The target was a peptidyl-prolyl cis-trans isomerase, with the sequence: MCIDPTKRYTATMNISHGETVLGDVVIALNAAVAPNTVNNFVSLARYHYYDGLTFHRIIPGFMCQGGDPEGSGRGGPGYRFADELPKQGQYQLGSLAMANAGPDTNGSQFFIISGPSGVGLPPSYSLFGQVVKGMDIIDTIEKAPTGSQDRPNPAVTMNSVVITEHDE

The starting binder was a nanobody, numbered sequentially along its chain: EVQLVESGGGVVQPGGSLRLSCAASGFTFSDYMMSWVRQAPGKGPEWVSSIFFSGDITLYADSVKGRFTISRDNSKNTLYLQMNSLRPEDTALYYCAKELGLQYGEYEYSSQGTLVTVSS

Co-folded model of the target and the binder:
């Protein structure tokens, strides 16, 4: 485990829509509730895995989904790991949760809840963070024009995902 | 065990209509997005439509928008596809699919499907 569970972690995502830099989204990561999921996300971010990846699927009223190195919705890091599920009713606007392909199939794909359909999700997706700054950017990208399979065009890109470790 | 049983296929003339049904059992139906996937003779699987948990959001392939309507009745564990203005290109085996998660292409299918043939 590369994280210290006694410390607080945040992720700063710098987001562009096409060639326009929209700014930073800051996410508090919840290592106490989802230690293995946060460890995976922090590890991938520190290796620059997410840098330059896109939000390949954006559905208004629901969520913004990304973190697939292929951009196809089917990609991942070549491994899968177990869920760390919330209780029913714990999703909220700005929740950061893992996308999956069924139970215990987490990889690299994640989503940020942007609307009521996401808040109403069954507790089948590991909840591991919360947007604390930049929710206006999430609201903006949720409205981005999309084409086939809800893919933003122009692309919505995570230019970087930077991890900050904080003392208690 | 998950079971998905499709029905309602048949032979229809171009411009005609069919309504497909899918009876689901062996899982909590309302906890899953559901999809229709079709496979034309000699072709790979093609996603047609998806419907969210409560039915509040529906998604369609460009080739079927405006002609097909997906719906679900969670009290009856049943998924539907209303197909209008059918074209010969819609000829395929149609499969009801349980989406396993939010990643694309991760489905649980019936092995049978229901055949739709559109011919004059």

All structures and changes in binding described here were predicted by computation, and none was measured experimentally.

## Trial 1: Y104S and E106Y

Together, Y104S and E106Y improved predicted binding, and the variant became the parent sequence. Ser104 kept the backbone hydrogen bond to the target's Gly73 but gave up the contacts of Tyr104 with target Arg57 and Gln149. Whereas Glu106 had rested only against target Ala101, Tyr106 also reached Arg74, and the binder's Gln103 gained a hydrogen bond to the backbone of target Ala99. An aromatic ring suits the flat face of an arginine, although neither substitution can be credited alone.

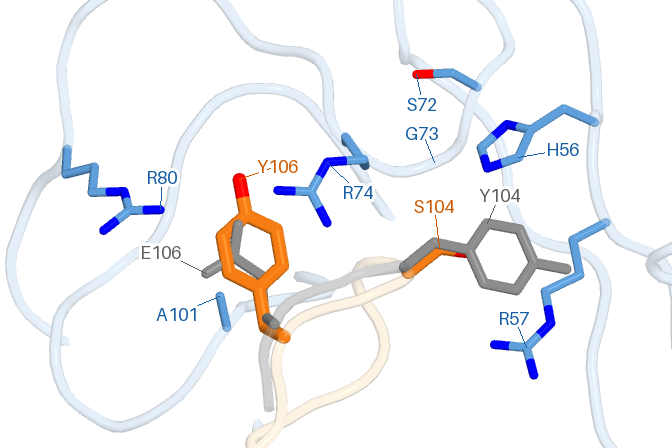
Y104S and E106Y near target Arg57, Gly73, Arg74 and Ala101, with old side chains in gray, new ones in orange and target residues in blue. Each close-up shows one of several predicted models, with close polar atoms joined by dashes; the text goes by what most predictions agree on, which may be fewer bonds.

## Trial 2: L102Y

The L102Y variant was expected to be a much weaker binder. Leu102 sat among the target's Phe62, Ala99, Phe111 and Tyr125, while its backbone formed hydrogen bonds with target Arg57, Gln65 and Asn100. With tyrosine, the nanobody could not be placed reliably. This hydrophobic pocket probably lacked room for a larger, hydroxyl-bearing ring, and any displacement would also have strained the backbone bonds.

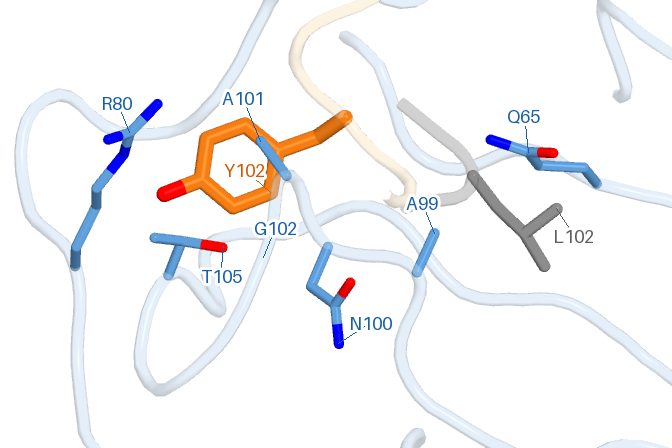
L102Y superimposed on the parent's pose, with target Gln65, Ala99, Asn100 and Ala101.

## Trial 3: G101L

Predicted binding was greatly reduced by G101L. The binder's Gly101 made only glancing contact with target Asn100, Ala101, Gly102 and Tyr125, yet replacing it left no well-defined complex. Glycine fits tight spaces and adopts backbone angles that are unfavorable for other residues, and either property may have mattered here.

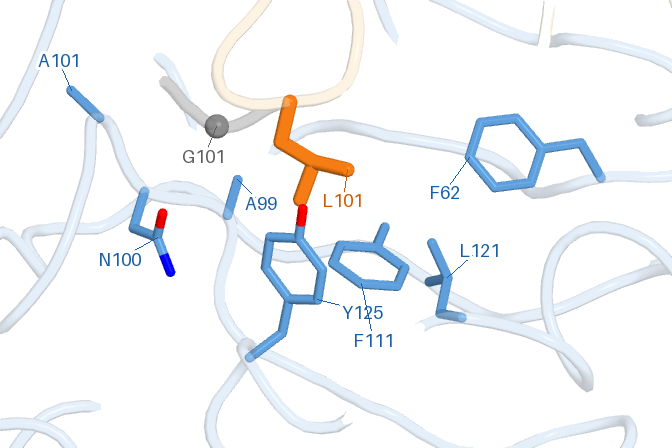
G101L among target Phe62, Asn100, Ala101, Phe111 and Tyr125.

## Trial 4: F52M and G101S

Combining F52M with G101S made predicted binding much weaker. In the parent sequence, Phe52 lay against the target's Ile59, Phe62 and Ser117, and Gly101 skirted the target loop around Ala101. The variant's position was too uncertain for new contacts to be assigned. Loss of the glycine could have been sufficient, but the effect of the flexible methionine was not separated from it.

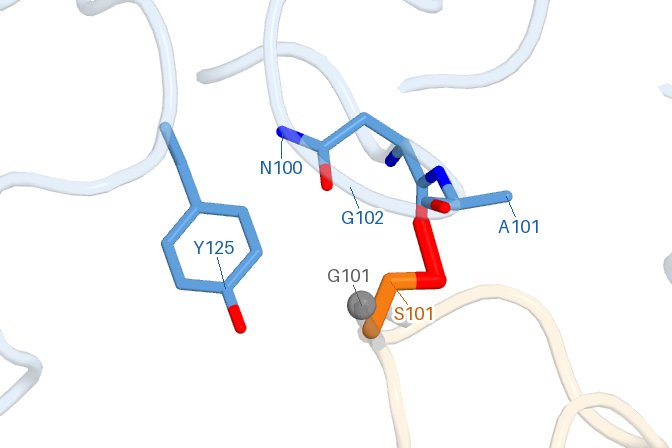
G101S beside target Asn100, Ala101, Gly102 and Tyr125.

## Trial 5: Y106F

Y106F left predicted binding essentially unchanged, and the parent sequence kept Tyr106. Phenylalanine met the target's Arg74 and Ala101 just as tyrosine had, although elsewhere the binder's Phe52 lost touch with target Ser117. The ring therefore appeared to supply the contact at position 106, with little help from the hydroxyl group.

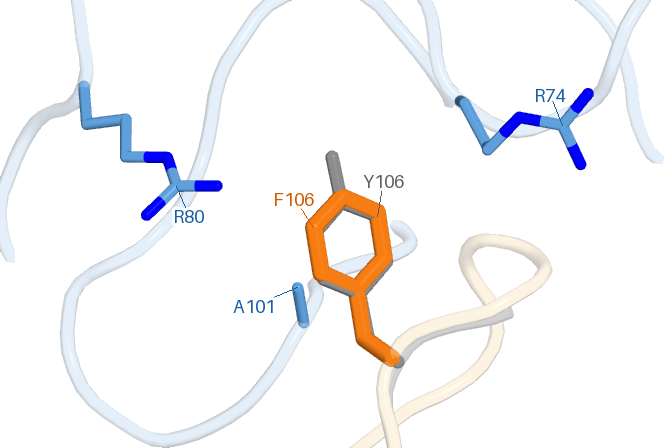
Y106F next to target Arg74, Arg80 and Ala101.

## Trial 6: G101T

With G101T, the nanobody was expected to be a far weaker binder. Glycine's light contact with target Asn100 to Gly102 gave way to a complex with no dependable arrangement. Threonine is smaller and more polar than leucine, so the difficulty at this position seemed to extend beyond large hydrophobic side chains.

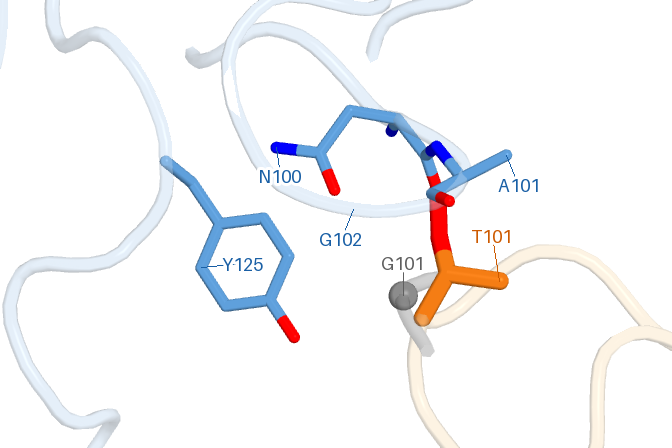
G101T alongside target Asn100, Ala101, Gly102 and Tyr125.

## Trial 7: F52R

F52R sharply reduced predicted binding. The binder's Phe52 had covered a largely nonpolar patch formed by target Ile59, Phe62 and Ser117, and no convincing binding mode emerged with arginine. A likely reason is the cost of removing water from a long, charged side chain on a patch that offered no acidic partner.

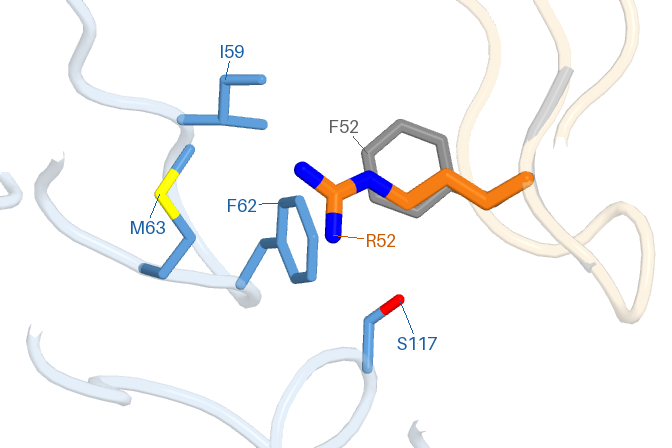
F52R overlaid on the parent's pose, with target Ile59, Phe62, Met63 and Ser117.

## Trial 8: I57A and Y106H

Predicted binding was much weaker when I57A and Y106H were introduced together. The binder's Ile57 had contacted target Ile59, and its Tyr106 had contacted target Arg74 and Ala101, but the variant could not be positioned with confidence. Alanine removes most of a hydrophobic side chain, and histidine offers a smaller, more polar ring. Either change, or both, could have been responsible.

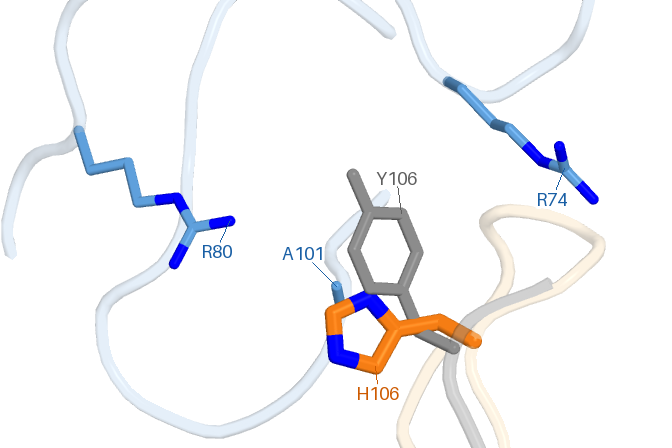
Y106H near target Arg74, Arg80 and Ala101.

## Trial 9: F52L

F52L greatly improved predicted binding and was carried into the parent sequence. Of the contacts Phe52 had made with target Ile59, Phe62 and Ser117, Leu52 retained only that with Phe62, while the binder's Ile57 gained contact with target Gly61. Leucine preserved the hydrophobic character that arginine lacked, and its smaller size may have let the neighboring residues settle more comfortably. On this reading, fit mattered more than the extent of one residue's contacts.

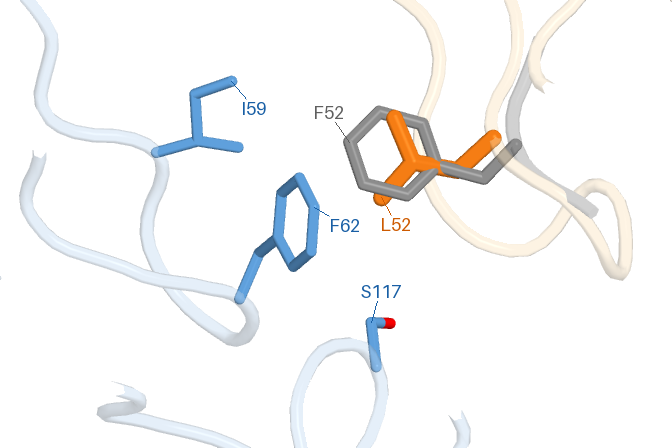
F52L facing target Ile59, Phe62 and Ser117.

## Trial 10: I57L and Y106N

The variant carrying I57L and Y106N was expected to be a much weaker binder. In the parent sequence, Ile57 rested on target Ile59 and Gly61, and Tyr106 on target Arg74 and Ala101. No trustworthy placement was obtained for their replacements. Leucine altered the branching at one site and asparagine removed the ring at the other, but, as in trial 8, the effects could not be disentangled.

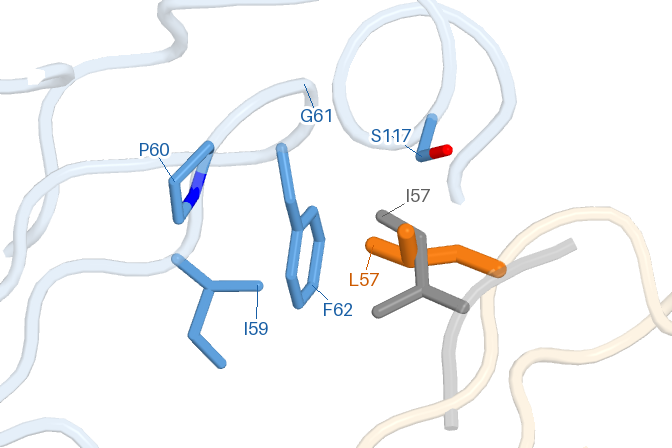
I57L beside target Ile59, Pro60, Gly61 and Phe62.

## Trial 11: G101I

After G101I, predicted binding was far weaker. The binder's Gly101 had only brushed target Tyr125 and the loop around Ala101, and isoleucine left the nanobody without a settled orientation. Like threonine, isoleucine branches close to the backbone, which would make it a poor substitute if this turn required glycine's freedom.

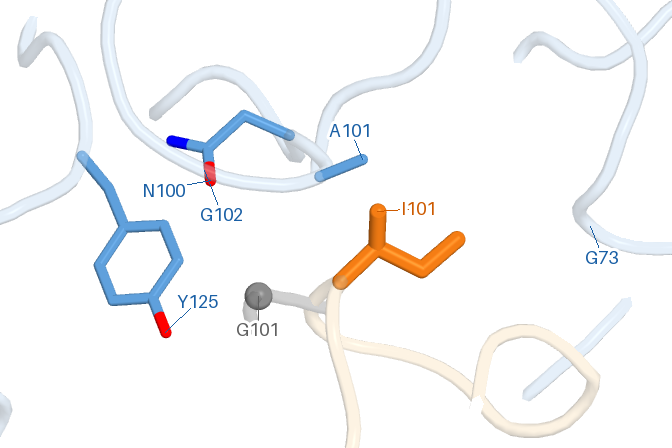
G101I with target Gly73, Asn100, Ala101, Gly102 and Tyr125.

## Trial 12: S104R

Predicted binding was stronger with S104R, which entered the parent sequence. Ser104 had contacted only the target's Gly73. Arg104 kept that backbone hydrogen bond, extended along target Arg57 and Gln149, and formed hydrogen bonds with both the side chain and backbone of Gln149. Its own backbone also bonded to target Arg74. These additions apparently outweighed the repulsion expected from placing a positive charge near target Arg57.

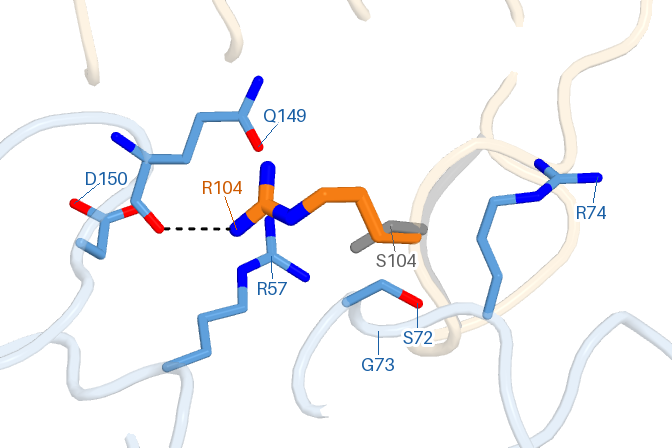
S104R among target Arg57, Gly73, Arg74, Gln149 and Asp150.

## Trial 13: L52V and F53L

The pair L52V and F53L greatly reduced predicted binding. Val52 still touched target Phe62, but Leu53 reached only target Leu121, whereas Phe53 had also covered Pro122. The binder's Ile57 lost its contact with target Ile59 as well. Shrinking adjacent side chains probably left this hydrophobic surface underfilled, though the share due to each remained unknown.

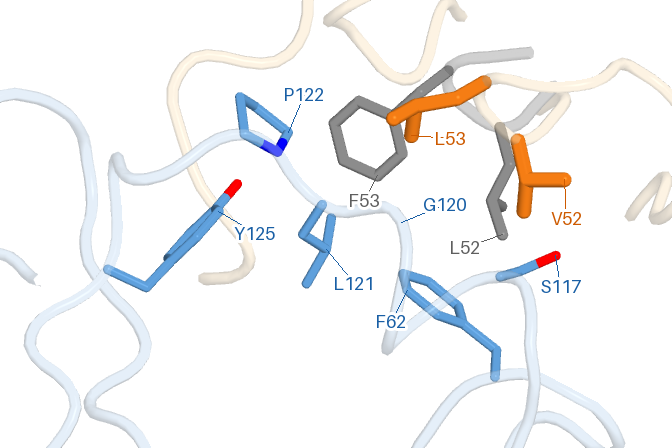
L52V and F53L near target Phe62, Ser117, Leu121 and Pro122.

## Trial 14: L59W

The L59W variant was expected to be a weaker binder. The binder's Leu59 had lain against target Ile59 and Asp150; tryptophan kept the former contact and formed a hydrogen bond with Asp150. Elsewhere in the binder, Phe53 gained contact with target Gly120, and Ile57 lost contact with target Gly61. The bulky indole may have shifted its neighbors, but these mixed changes did not clearly explain the outcome.

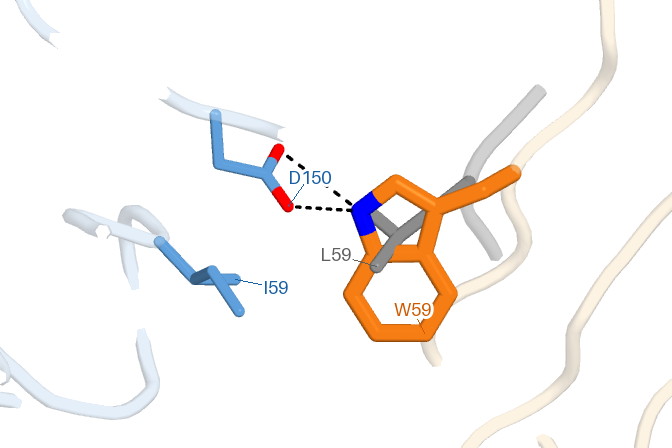
L59W next to target Ile59 and Asp150.

## Trial 15: G101F

G101F led to much weaker predicted binding. Where the binder's glycine had passed lightly over target Asn100 to Gly102 and Tyr125, phenylalanine yielded no reliable complex. The aromatic residues nearby on the target evidently offered no usable compensation, consistent with a restriction on space or backbone shape.

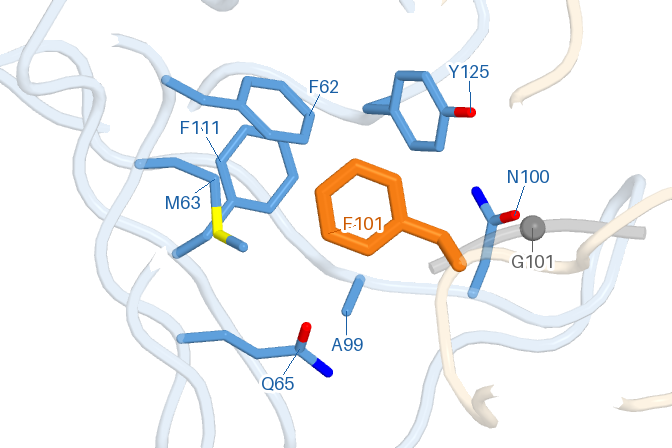
G101F among target Phe62, Gln65, Phe111 and Tyr125.

## Trial 16: M33P and Q103E

Predicted binding was reduced by M33P together with Q103E. The binder's Met33 had grazed target Arg57 and Phe62, whereas proline made no consistent contact. Glu103 gained a salt bridge with target Arg80 and kept the backbone bond to Asn100, but lost glutamine's hydrogen bond to the Ala99 backbone and its contact with Ala101. The binder's Ile57, Leu59 and Leu102 also lost contacts. Glutamate cannot donate a hydrogen bond as glutamine does, and proline can distort a backbone, so either might have offset the salt bridge.

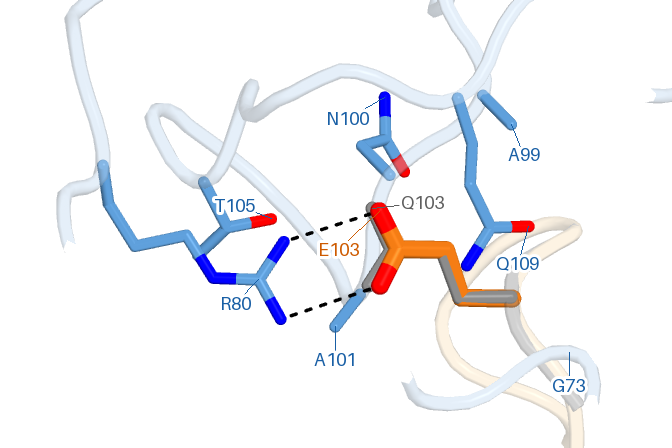
Q103E with target Arg80, Ala99, Asn100, Ala101 and Gln109.

## Trial 17: G101Q

With G101Q, predicted binding was greatly reduced. The binder's Gly101 had made faint contact around target Ala101 and Tyr125, and the glutamine variant's placement was unresolved. A flexible polar side chain thus fared like the branched and aromatic ones, suggesting that this position depended on having no side chain.

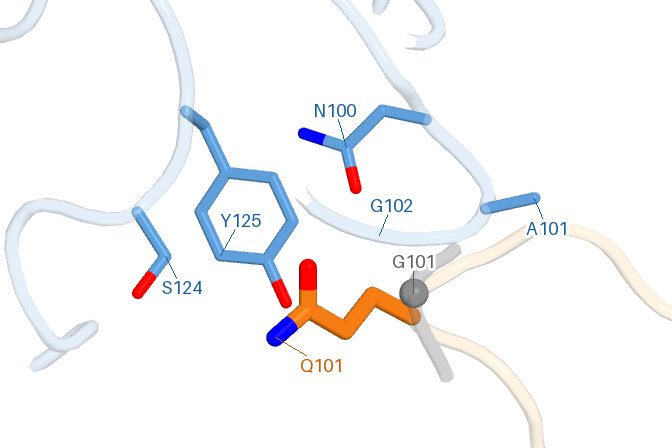
G101Q beside target Asn100, Ala101, Gly102, Ser124 and Tyr125.

## The final design and the target's preferences

The best design came from trial 12 and differed from the start by F52L, Y104R and E106Y. It formed a confidently modelled complex and was expected to be a much stronger binder than the starting nanobody.

Its sequence was: EVQLVESGGGVVQPGGSLRLSCAASGFTFSDYMMSWVRQAPGKGPEWVSSILFSGDITLYADSVKGRFTISRDNSKNTLYLQMNSLRPEDTALYYCAKELGLQRGYYEYSSQGTLVTVSS

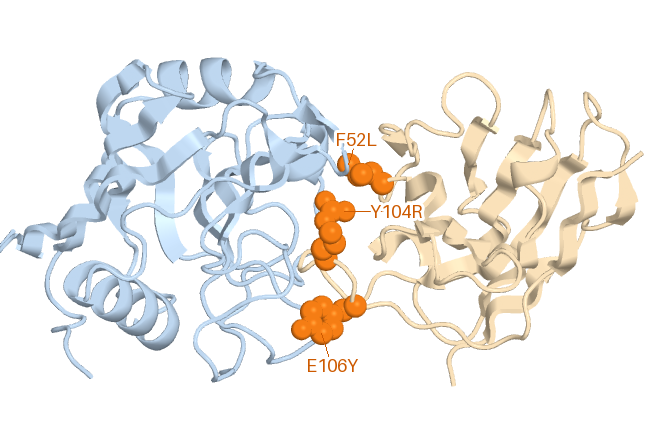
The whole final complex, with the target in pale blue, the binder in pale orange and the side chains that differ from the start as orange spheres.

The predictions favored a binder whose loop from Leu100 to Tyr106 formed backbone hydrogen bonds with the target's Arg57, Gln65, Gly73, Arg74, Asn100 and Gly102. Within that loop, they favored glycine at 101 and leucine at 102, the latter filling the pocket lined by target Phe62, Phe111 and Tyr125. Glutamine at 103 supplied a hydrogen bond to target Ala99, although it was never varied alone. Arginine was preferred to serine at 104, where it reached target Gln149, and either tyrosine or phenylalanine served at 106 against target Arg74.

A second, mainly hydrophobic group of binder residues completed the interface: Leu52 on target Phe62, Phe53 on target Leu121 and Pro122, and Ile57 and Leu59 around target Ile59. At its margin, the binder's Asp31 touched target Pro122 and its Asp56 bonded to target Ser117. Leucine was preferred to phenylalanine at 52 and to tryptophan at 59.

The predictions most clearly disfavored a side chain at 101, tyrosine at 102 and arginine at 52. They also argued against shrinking 52 and 53 together, or replacing Ile57 while putting a smaller polar residue at 106. Overall, they favored closely fitted hydrophobic side chains and an undisturbed binding loop, and a new hydrogen bond or salt bridge was not enough when the surrounding contacts loosened.